Lecture notes: substitutions in a two-helix minibinder, round by round

The target is a predicted nuclease of the RNAse H fold, HicB family, from Gammaproteobacteria.

Target sequence: MKYPVMIKTVSDGYECSAPDIVGCMVLASGIESGLDKLEIAVEEHLQILAEYGESIPRASNIDTQRVNHPSPAIVWAVIDIDITPFLGKSHKINVTLPELLIKKIDDCVSRNSNYTTRSGFIAQACINELTKKTYD

Starting binder sequence: MSKEEEKRMKMRIVKRLQRENALIMLPIQKALKKAKEKGDKELAEILQALFDIGDEITFALAKAQFEVEKQ

Predicted starting complex, target first:
Amino acid sequence: MKYPVMIKTVSDGYECSAPDIVGCMVLASGIESGLDKLEIAVEEHLQILAEYGESIPRASNIDTQRVNHPSPAIVWAVIDIDITPFLGKSHKINVTLPELLIKKIDDCVSRNSNYTTRSGFIAQACINELTKKTYD
Amino acid sequence: MSKEEEKRMKMRIVKRLQRENALIMLPIQKALKKAKEKGDKELAEILQALFDIGDEITFALAKAQFEVEKQ
């Protein structure tokens, strides 16, 4: 999932924060090290949310964030977080899908070693859709 | 206790406080959104003040982490 990041110059370095993730901020001496530290901080925060049964915060659209934080002093970046570890334990559910779509999924799974099962394909497609869109 | 052990202990304290602060700020944010949607201005002002305190704590803890890392 691609989270927007605000980077602000402060007296002795950079303040890096993720506006979609409450209470998540780091200070660093450089921008690149600040983004690396923030990635770790975001992963730790998502782990805490998962442990407490909270939903993973949706990534907002970066253009929307720039409108909400219009300061020209803010440098904007994006960090890409693999949220799969924080979605919790697998749970069996029943779903109904169109017959032709099921066949296309099964054909894809049989041809592609990246998808070992029907359920694995569906889970990855859902993750891709969740990381592609922002929800209002 | 070695210098490295002291640094790790300080880091654990800072990380614990960061966790606790985030867990407090989250329900405040949820309640603030609901108060604004209902037009309850008095409640929204109280919750905004509490959320702003959480932001100040967030910055202070980020600074504490940075200072511990420099040791």

Every structure and every binding outcome below is computed by a model, not measured in a laboratory.

Round 1. The substitution is R19L, in helix 1 of the binder. In the starting design, the binder's Arg19 lies against Ile48 of the target. Once R19L is introduced, the predicted interaction between this binder and the target strengthens, so Leu19 enters the current lead. Leu19 still rests on the target's Ile48 and now also reaches His45. A likely reason is that a nonpolar side chain suits Ile48 better than a charged one does.

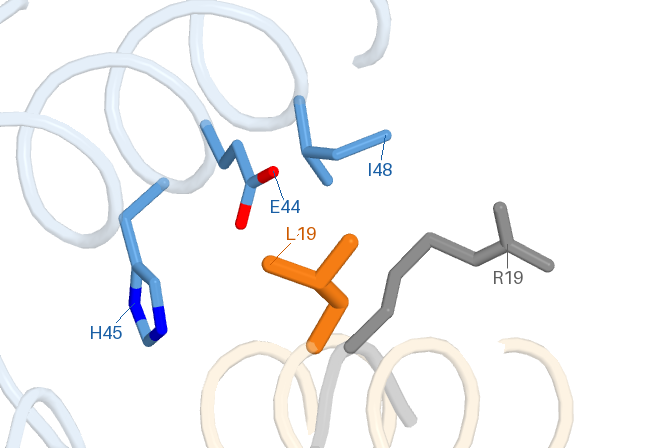
Close-up of R19L, with the old side chain in gray, the new one in orange and the target's Glu44, His45 and Ile48 in blue. Only one of the repeated predictions is pictured each time, with dashes for its possible hydrogen bonds; only those that persist from model to model count as bonds in the text.

Round 2. The substitution is F59Y, in helix 2. The binder's Phe59 sits against Glu15, Met25 and Leu27 of the target. F59Y is predicted to be neutral for binding, and the current lead stays as it is. Tyr59 keeps all three neighbors. That fits the chemistry: tyrosine is phenylalanine plus a hydroxyl group, and here the hydroxyl finds no new partner.

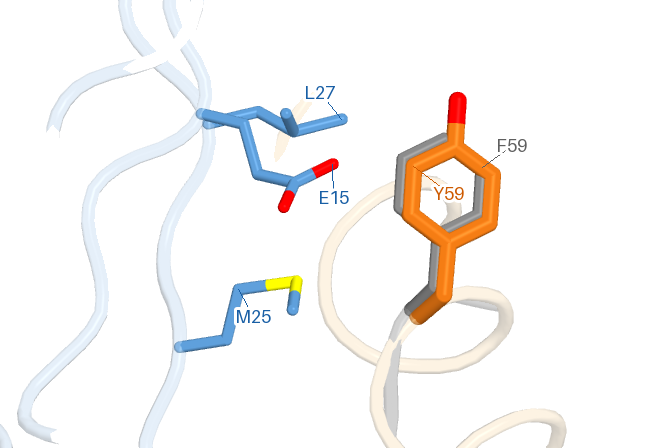
Close-up of F59Y with the target's Glu15, Met25 and Leu27.

Round 3. Four substitutions arrive together: K15R and L23R in helix 1, F66M and E69D in helix 2. In the current lead, Lys15 forms a salt bridge with the target's Glu44, and Glu69 forms one with Lys37. Leu23 nestles against Ile48 and Tyr52, while Phe66 covers Asp12, Leu27, Ala28 and Ser29. Once this variant is considered, binding to the target is expected to decrease sharply relative to the current lead, which is kept. Both salt bridges survive, so lost charge pairing at 15 and 69 is not the explanation. Met66 no longer reaches Ala28 and Ser29, and Lys63 of the binder loses its salt bridge with Asp12. Arg23 still touches Ile48 and Tyr52, but a charge beside Ile48 is probably unwelcome. The four effects cannot be separated here.

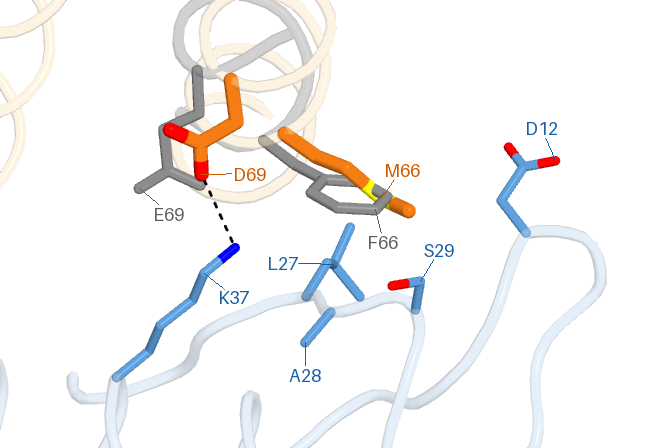
Close-up of F66M and E69D with the target's Asp12, Leu27, Ala28, Ser29 and Lys37.

Round 4. The substitution is V14I, in helix 1. The binder's Val14 has no lasting contact with the target. Under V14I, the predicted interaction with the target will be unaffected, and the current lead stands. Ile14 makes no lasting contact either. One nonpolar side chain replaces another of similar size away from the interface, so little change is to be expected.

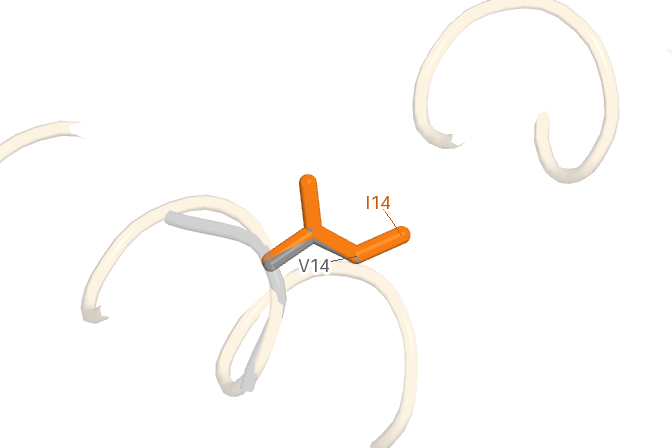
Close-up of V14I, where no target residue is close enough to be drawn.

Round 5. The substitution is F66N, in helix 2. As in round 3, the starting point is Phe66 lying over the target's Asp12, Leu27, Ala28 and Ser29. The F66N variant will presumably show much weaker computed binding than the current lead, so Phe66 stays. Asn66 keeps only Leu27. Elsewhere, Leu19 lets go of His45, Leu23 of Ile48, and Lys63 of its salt bridge with Asp12. Because this substitution is tested alone, the loss belongs to it. The likely cause is that a small polar side chain is a poor replacement for a large nonpolar one beside Leu27.

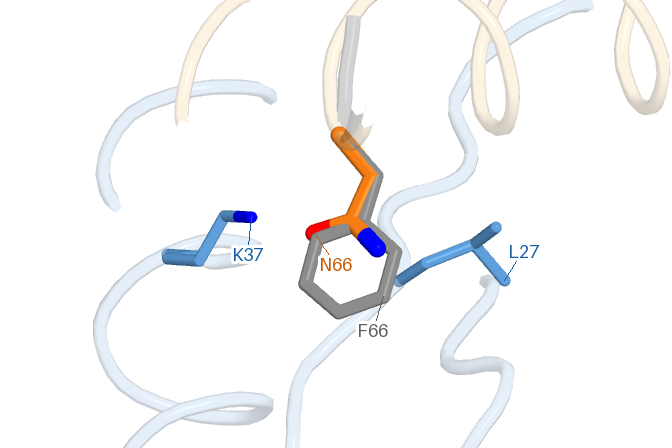
Close-up of F66N with the target's Leu27 and Lys37, the old binder laid onto the new pose.

Round 6. Two substitutions come together: Q18I in helix 1 and F66L in helix 2. Gln18 only grazes the target's Met25 and His45, while Phe66 has the broad contact already described. If you make Q18I and F66L in this binder, predicted binding to the target goes up, and both join the current lead. The contacts do not clearly explain why. Ile18 merely brushes Gly23 and His45, and Leu66 sits lightly near Leu27 and Lys37. Ala62 of the binder trades Val26 for Leu27. Lys63 loses its salt bridge with Asp12, but the binder's Glu67 also moves away from that like-charged residue. Credit cannot be divided between the two substitutions.

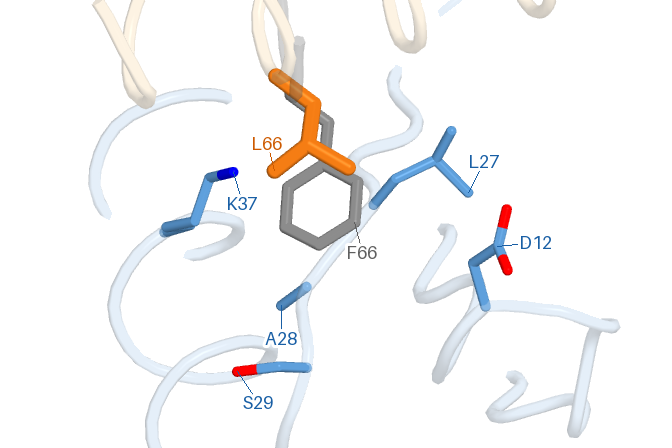
Close-up of F66L with the target's Asp12, Leu27, Ala28, Ser29 and Lys37.

Round 7. The pair is A22I and K30A, both in helix 1. The binder's Ala22 lies at the edge of contact with Val22, Gly23 and His45 of the target, and Lys30 forms a salt bridge with Glu54. Once A22I and K30A are introduced, the predicted interaction between this binder and the target weakens greatly, so neither is kept. Ile22 now presses on His45, but Ala30 touches nothing lasting. Leu19 also loses Glu44 and His45. The missing salt bridge with Glu54 is a plausible contributor, though the bulkier residue at 22 may matter as well.

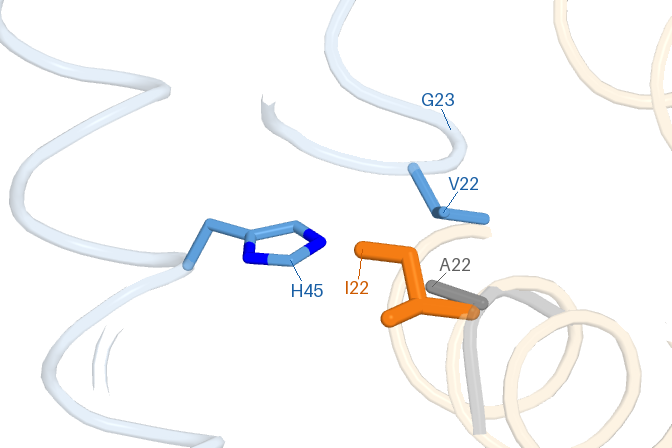
Close-up of A22I with the target's Val22, Gly23 and His45, the old binder laid onto the new pose.

Round 8. The substitution is T58Q, in helix 2. The binder's Thr58 contacts Gly23 and Met25 of the target. T58Q is predicted to be neutral for binding, and the current lead keeps Thr58. The Gln58 side chain hydrogen-bonds to the backbone of Gly23 and stays packed there, but its contact with Met25 goes, as does that of Phe59. The new polar contact and the lost nonpolar ones may roughly cancel.

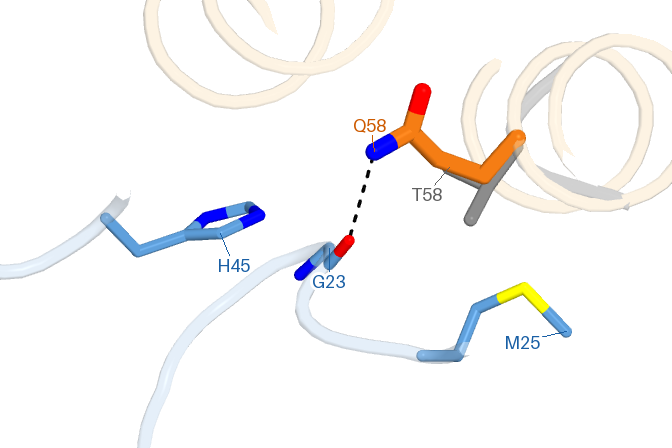
Close-up of T58Q with the target's Gly23, Met25 and His45, the old binder laid onto the new pose.

Round 9. The substitution is M25F, in helix 1. The binder's Met25 packs against Val22 and Gly23 of the target. Once the M25F variant is considered, binding to the target is expected to decrease substantially relative to the current lead, and Met25 remains. Phe25 has only a light touch on Val22, while Gln29 of the binder moves in against that residue. A rigid aromatic ring probably fits this spot less well than methionine's flexible chain.

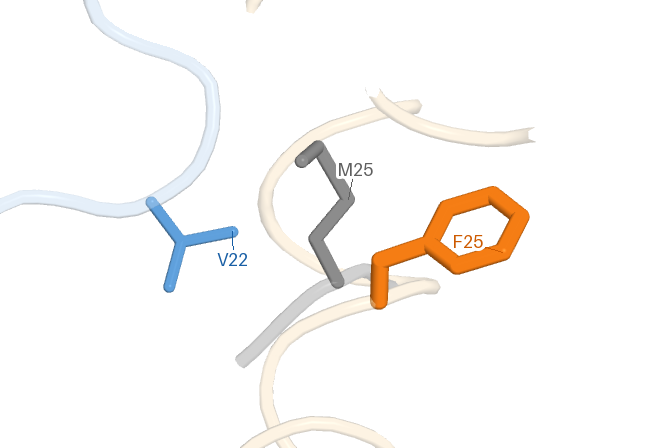
Close-up of M25F with the target's Val22, the old binder laid onto the new pose.

Round 10. Four substitutions are made at once: K15Y, K30H and K34N in helix 1, and F59W in helix 2. Lys15 and Lys30 hold salt bridges with the target's Glu44 and Glu54. Lys34 has no lasting contact, and Phe59 rests on Met25 and Leu27. Under this variant, the predicted interaction with the target will be strongly disfavoured, and the current lead is unchanged. Tyr15 still lies against Glu44 but cannot form the salt bridge, and His30 loses Glu54 altogether. Trp59 keeps both of its neighbors. The loss of two charge pairs is the likeliest reason, although the group does not prove it.

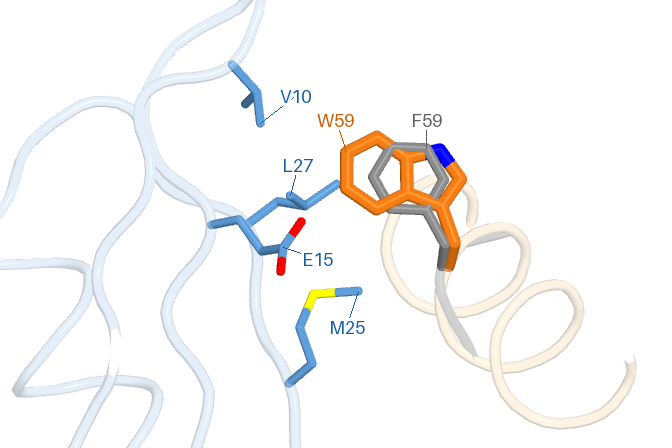
Close-up of F59W with the target's Val10, Glu15, Met25 and Leu27.

Round 11. The group is L23M in helix 1, with T58S, K63L and E69Q in helix 2. Leu23 contacts the target's Ile48 and Tyr52, Thr58 contacts Gly23 and Met25, Lys63 lies along Leu27, and Glu69 pairs with Lys37. This variant will presumably show much weaker computed binding than the current lead, so all four are dropped. Met23 gains Leu49, and Leu63 keeps Leu27. Ser58 loses Gly23, and Gln69 replaces the salt bridge to Lys37 with a hydrogen bond. That lost charge pairing may contribute, but no single substitution can be blamed.

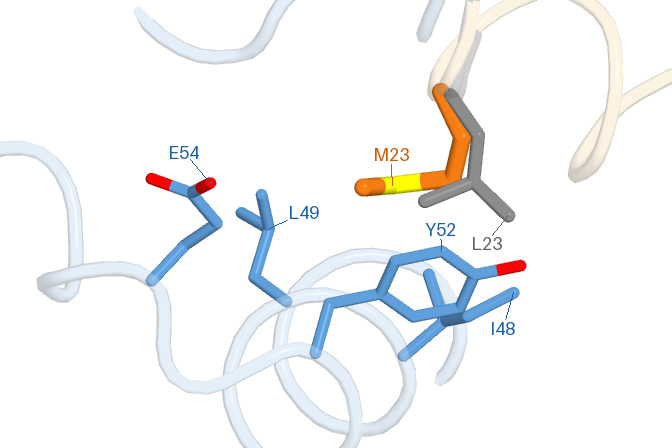
Close-up of L23M with the target's Ile48, Leu49, Tyr52 and Glu54, the old binder laid onto the new pose.

Round 12. F59Y returns, now on the lead from round 6. Phe59 here contacts Met25 and Leu27 of the target. If you make F59Y in this binder, predicted binding to the target stays put, as in round 2, and Phe59 is retained. Tyr59 has the same two neighbors, and again its hydroxyl gains no partner.

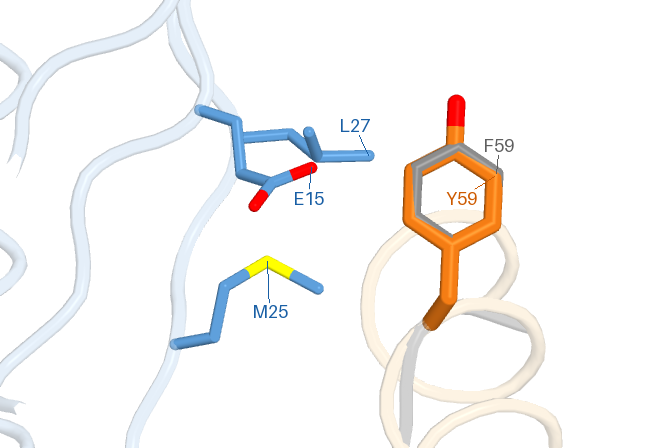
Close-up of F59Y with the target's Glu15, Met25 and Leu27.

Round 13. Four substitutions come together: A22S and L26I in helix 1, A62L and L66A in helix 2. Ala22 is at the fringe of the interface, and Leu26 contacts the target's Glu54. Ala62 fits against Met25 and Leu27, and Leu66 sits lightly near Leu27 and Lys37. Once these are introduced, the predicted interaction between this binder and the target weakens greatly, and the lead is kept. The binder shifts on the target. Ser22 hydrogen-bonds to His45, Ile26 moves to Val22, Leu62 keeps its neighbors, and Ala66 touches nothing lasting. Thr58 and Lys63 lose their contacts. The larger side chain at 62 may help push the helix out of place, but this is not isolated.

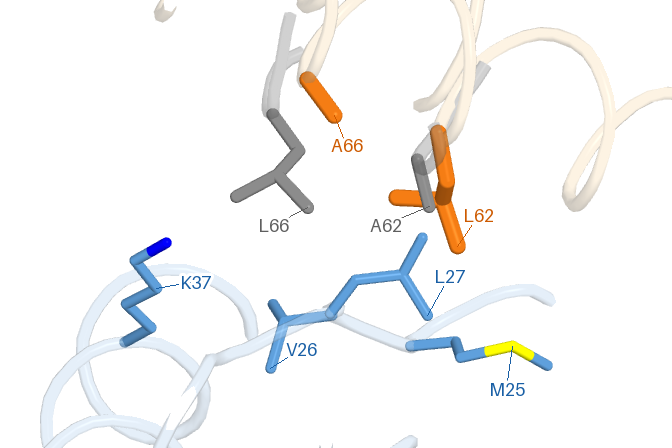
Close-up of A62L and L66A with the target's Met25, Val26, Leu27 and Lys37.

Round 14. The group is K15Y and L26N in helix 1, with F59V and K63M in helix 2. Lys15 pairs with the target's Glu44, Leu26 touches Glu54, Phe59 covers Met25 and Leu27, and Lys63 lies on Leu27. The combination is predicted to be highly unfavorable for binding, and nothing is carried forward. The binder shifts again. Tyr15 has no lasting contact, Asn26 meets Leu49, Val59 keeps only Met25, and Met63 just brushes Leu27. The lost charge at 15 and the smaller side chain at 59 both plausibly contribute.

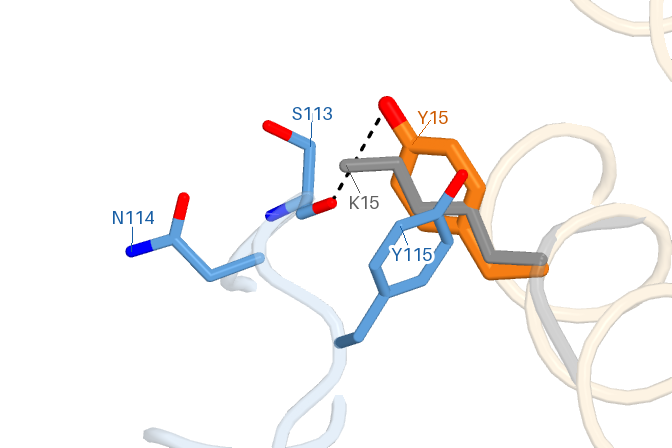
Close-up of K15Y with the target's Ser113, Asn114 and Tyr115, the old binder laid onto the new pose.

Round 15. The substitution is M25P, in the middle of helix 1. Met25 contacts Val22 and Gly23 of the target. Once the M25P variant is considered, binding to the target is expected to decrease heavily relative to the current lead, so Met25 stays. Pro25 touches the same two residues, so its own contacts do not explain the result. Proline tends to disrupt helices, which is a likely reason; Lys15 and Leu19 do lose some of their packing farther along.

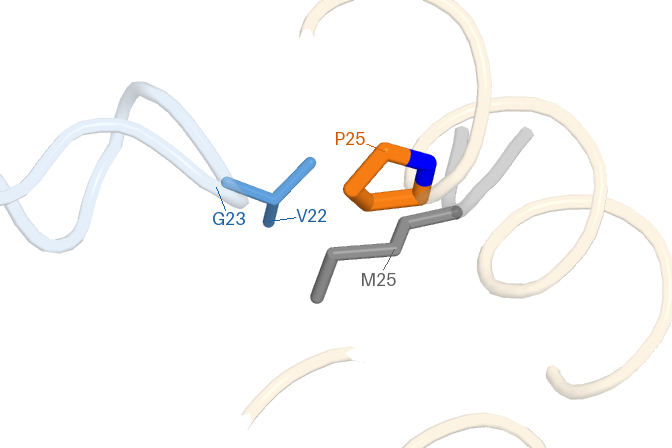
Close-up of M25P with the target's Val22 and Gly23.

Round 16. Two substitutions are paired: L23D in helix 1 and E69V in helix 2. Leu23 packs against the target's Ile48 and Tyr52, and Glu69 forms the salt bridge with Lys37. Under this variant, the predicted interaction with the target will be strongly disfavoured, and the lead is unchanged. The model finds no binding arrangement it can trust, so new contacts cannot be read. A negative charge where Leu23 met Ile48 is a likely problem, but the loss of Glu69 may add to it.

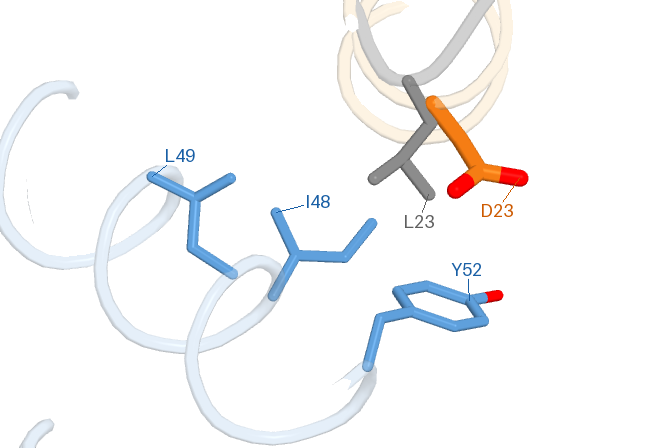
Close-up of L23D with the target's Ile48, Leu49 and Tyr52.

Round 17. Four substitutions are combined: M11I and I13E in helix 1, T58Q and F59Y in helix 2. Met11 and Ile13 have no lasting contact with the target. Thr58 packs on Gly23 and Met25, and Phe59 on Met25 and Leu27. This variant will presumably show stronger computed binding than the current lead, and all four are carried forward. The Gln58 side chain hydrogen-bonds to the backbone of Gly23 and this time keeps Met25. Tyr59 hydrogen-bonds to Asp12, and Lys63 regains its salt bridge there. These added polar contacts may explain the gain. T58Q and F59Y were each neutral alone on this same lead, so the benefit may need the combination, or may come from positions 11 and 13.

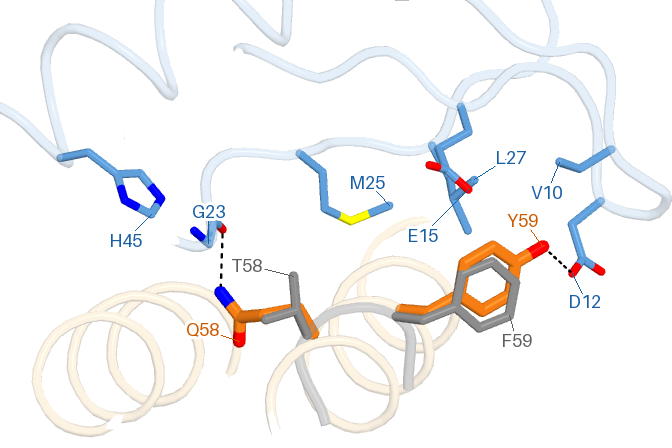
Close-up of F59Y and T58Q with the target's Val10, Asp12, Glu15, Gly23, Met25, Leu27 and His45.

Round 18. The substitution is L23A, in helix 1. Leu23 again sits against Ile48 and Tyr52 of the target. If you make L23A in this binder, predicted binding to the target goes down, and Leu23 is kept. Ala23 still meets Tyr52 but no longer reaches Ile48. The simplest inference is that alanine is too small to fill the space.

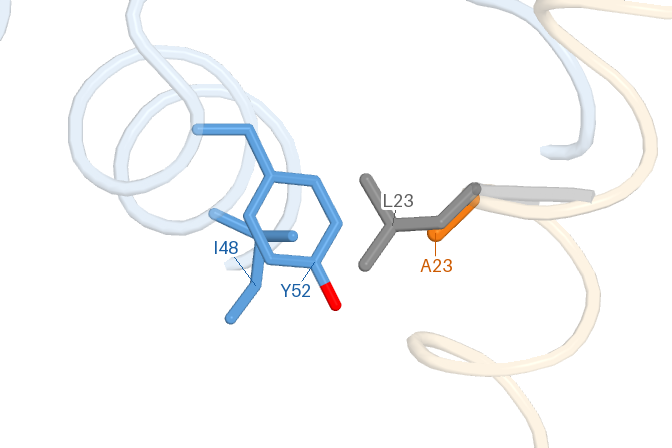
Close-up of L23A with the target's Ile48 and Tyr52.

The best design overall is the lead from round 17, predicted to bind far better than the starting design.

Final binder sequence: MSKEEEKRMKIREVKRLILENALIMLPIQKALKKAKEKGDKELAEILQALFDIGDEIQYALAKAQLEVEKQ

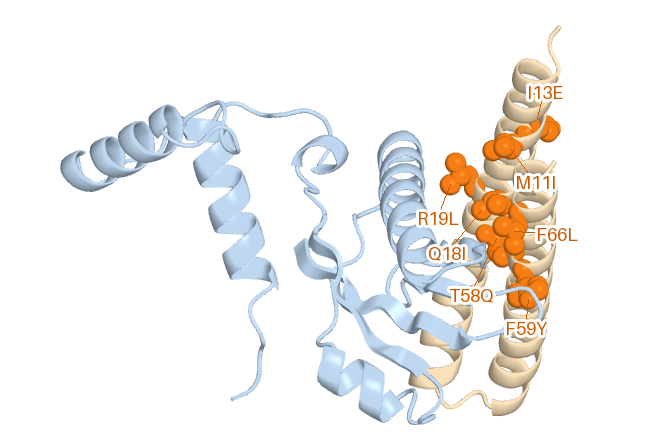
The whole final complex, with the target in pale blue, the binder in pale orange and the side chains that differ from the start as orange spheres.

What does this target want from a binder? The predictions favor a nonpolar strip on helix 1. Leucine at 19 does better than arginine against the target's Ile48. Leucine at 23 is the best choice tried: alanine alone weakens predicted binding, and arginine, methionine and aspartate appear only in groups that fail. Methionine at 25 suits Val22 and Gly23, where phenylalanine and proline each cost a great deal on their own.

On helix 2, position 66 favors a nonpolar side chain of some size near Leu27. Asparagine clearly hurts, while leucine belongs to an improved pair. Position 59 accepts phenylalanine or tyrosine, and position 58 accepts threonine or glutamine. The tyrosine and glutamine look most useful together, though that pairing was never tested apart from the changes at 11 and 13. Alanine at 62 is a sensible default, since leucine there was tried only in a failing group.

Charge should complement the target: lysine at 15 and 30 facing Glu44 and Glu54, lysine at 63 near Asp12, and glutamate at 69 facing Lys37. Every variant that removes one of the charges at 15, 30, 63 or 69 is predicted to be far worse, but always alongside other substitutions, so this advice is well supported rather than proven. Avoid charged residues at 23, small polar ones at 66, and proline within helix 1.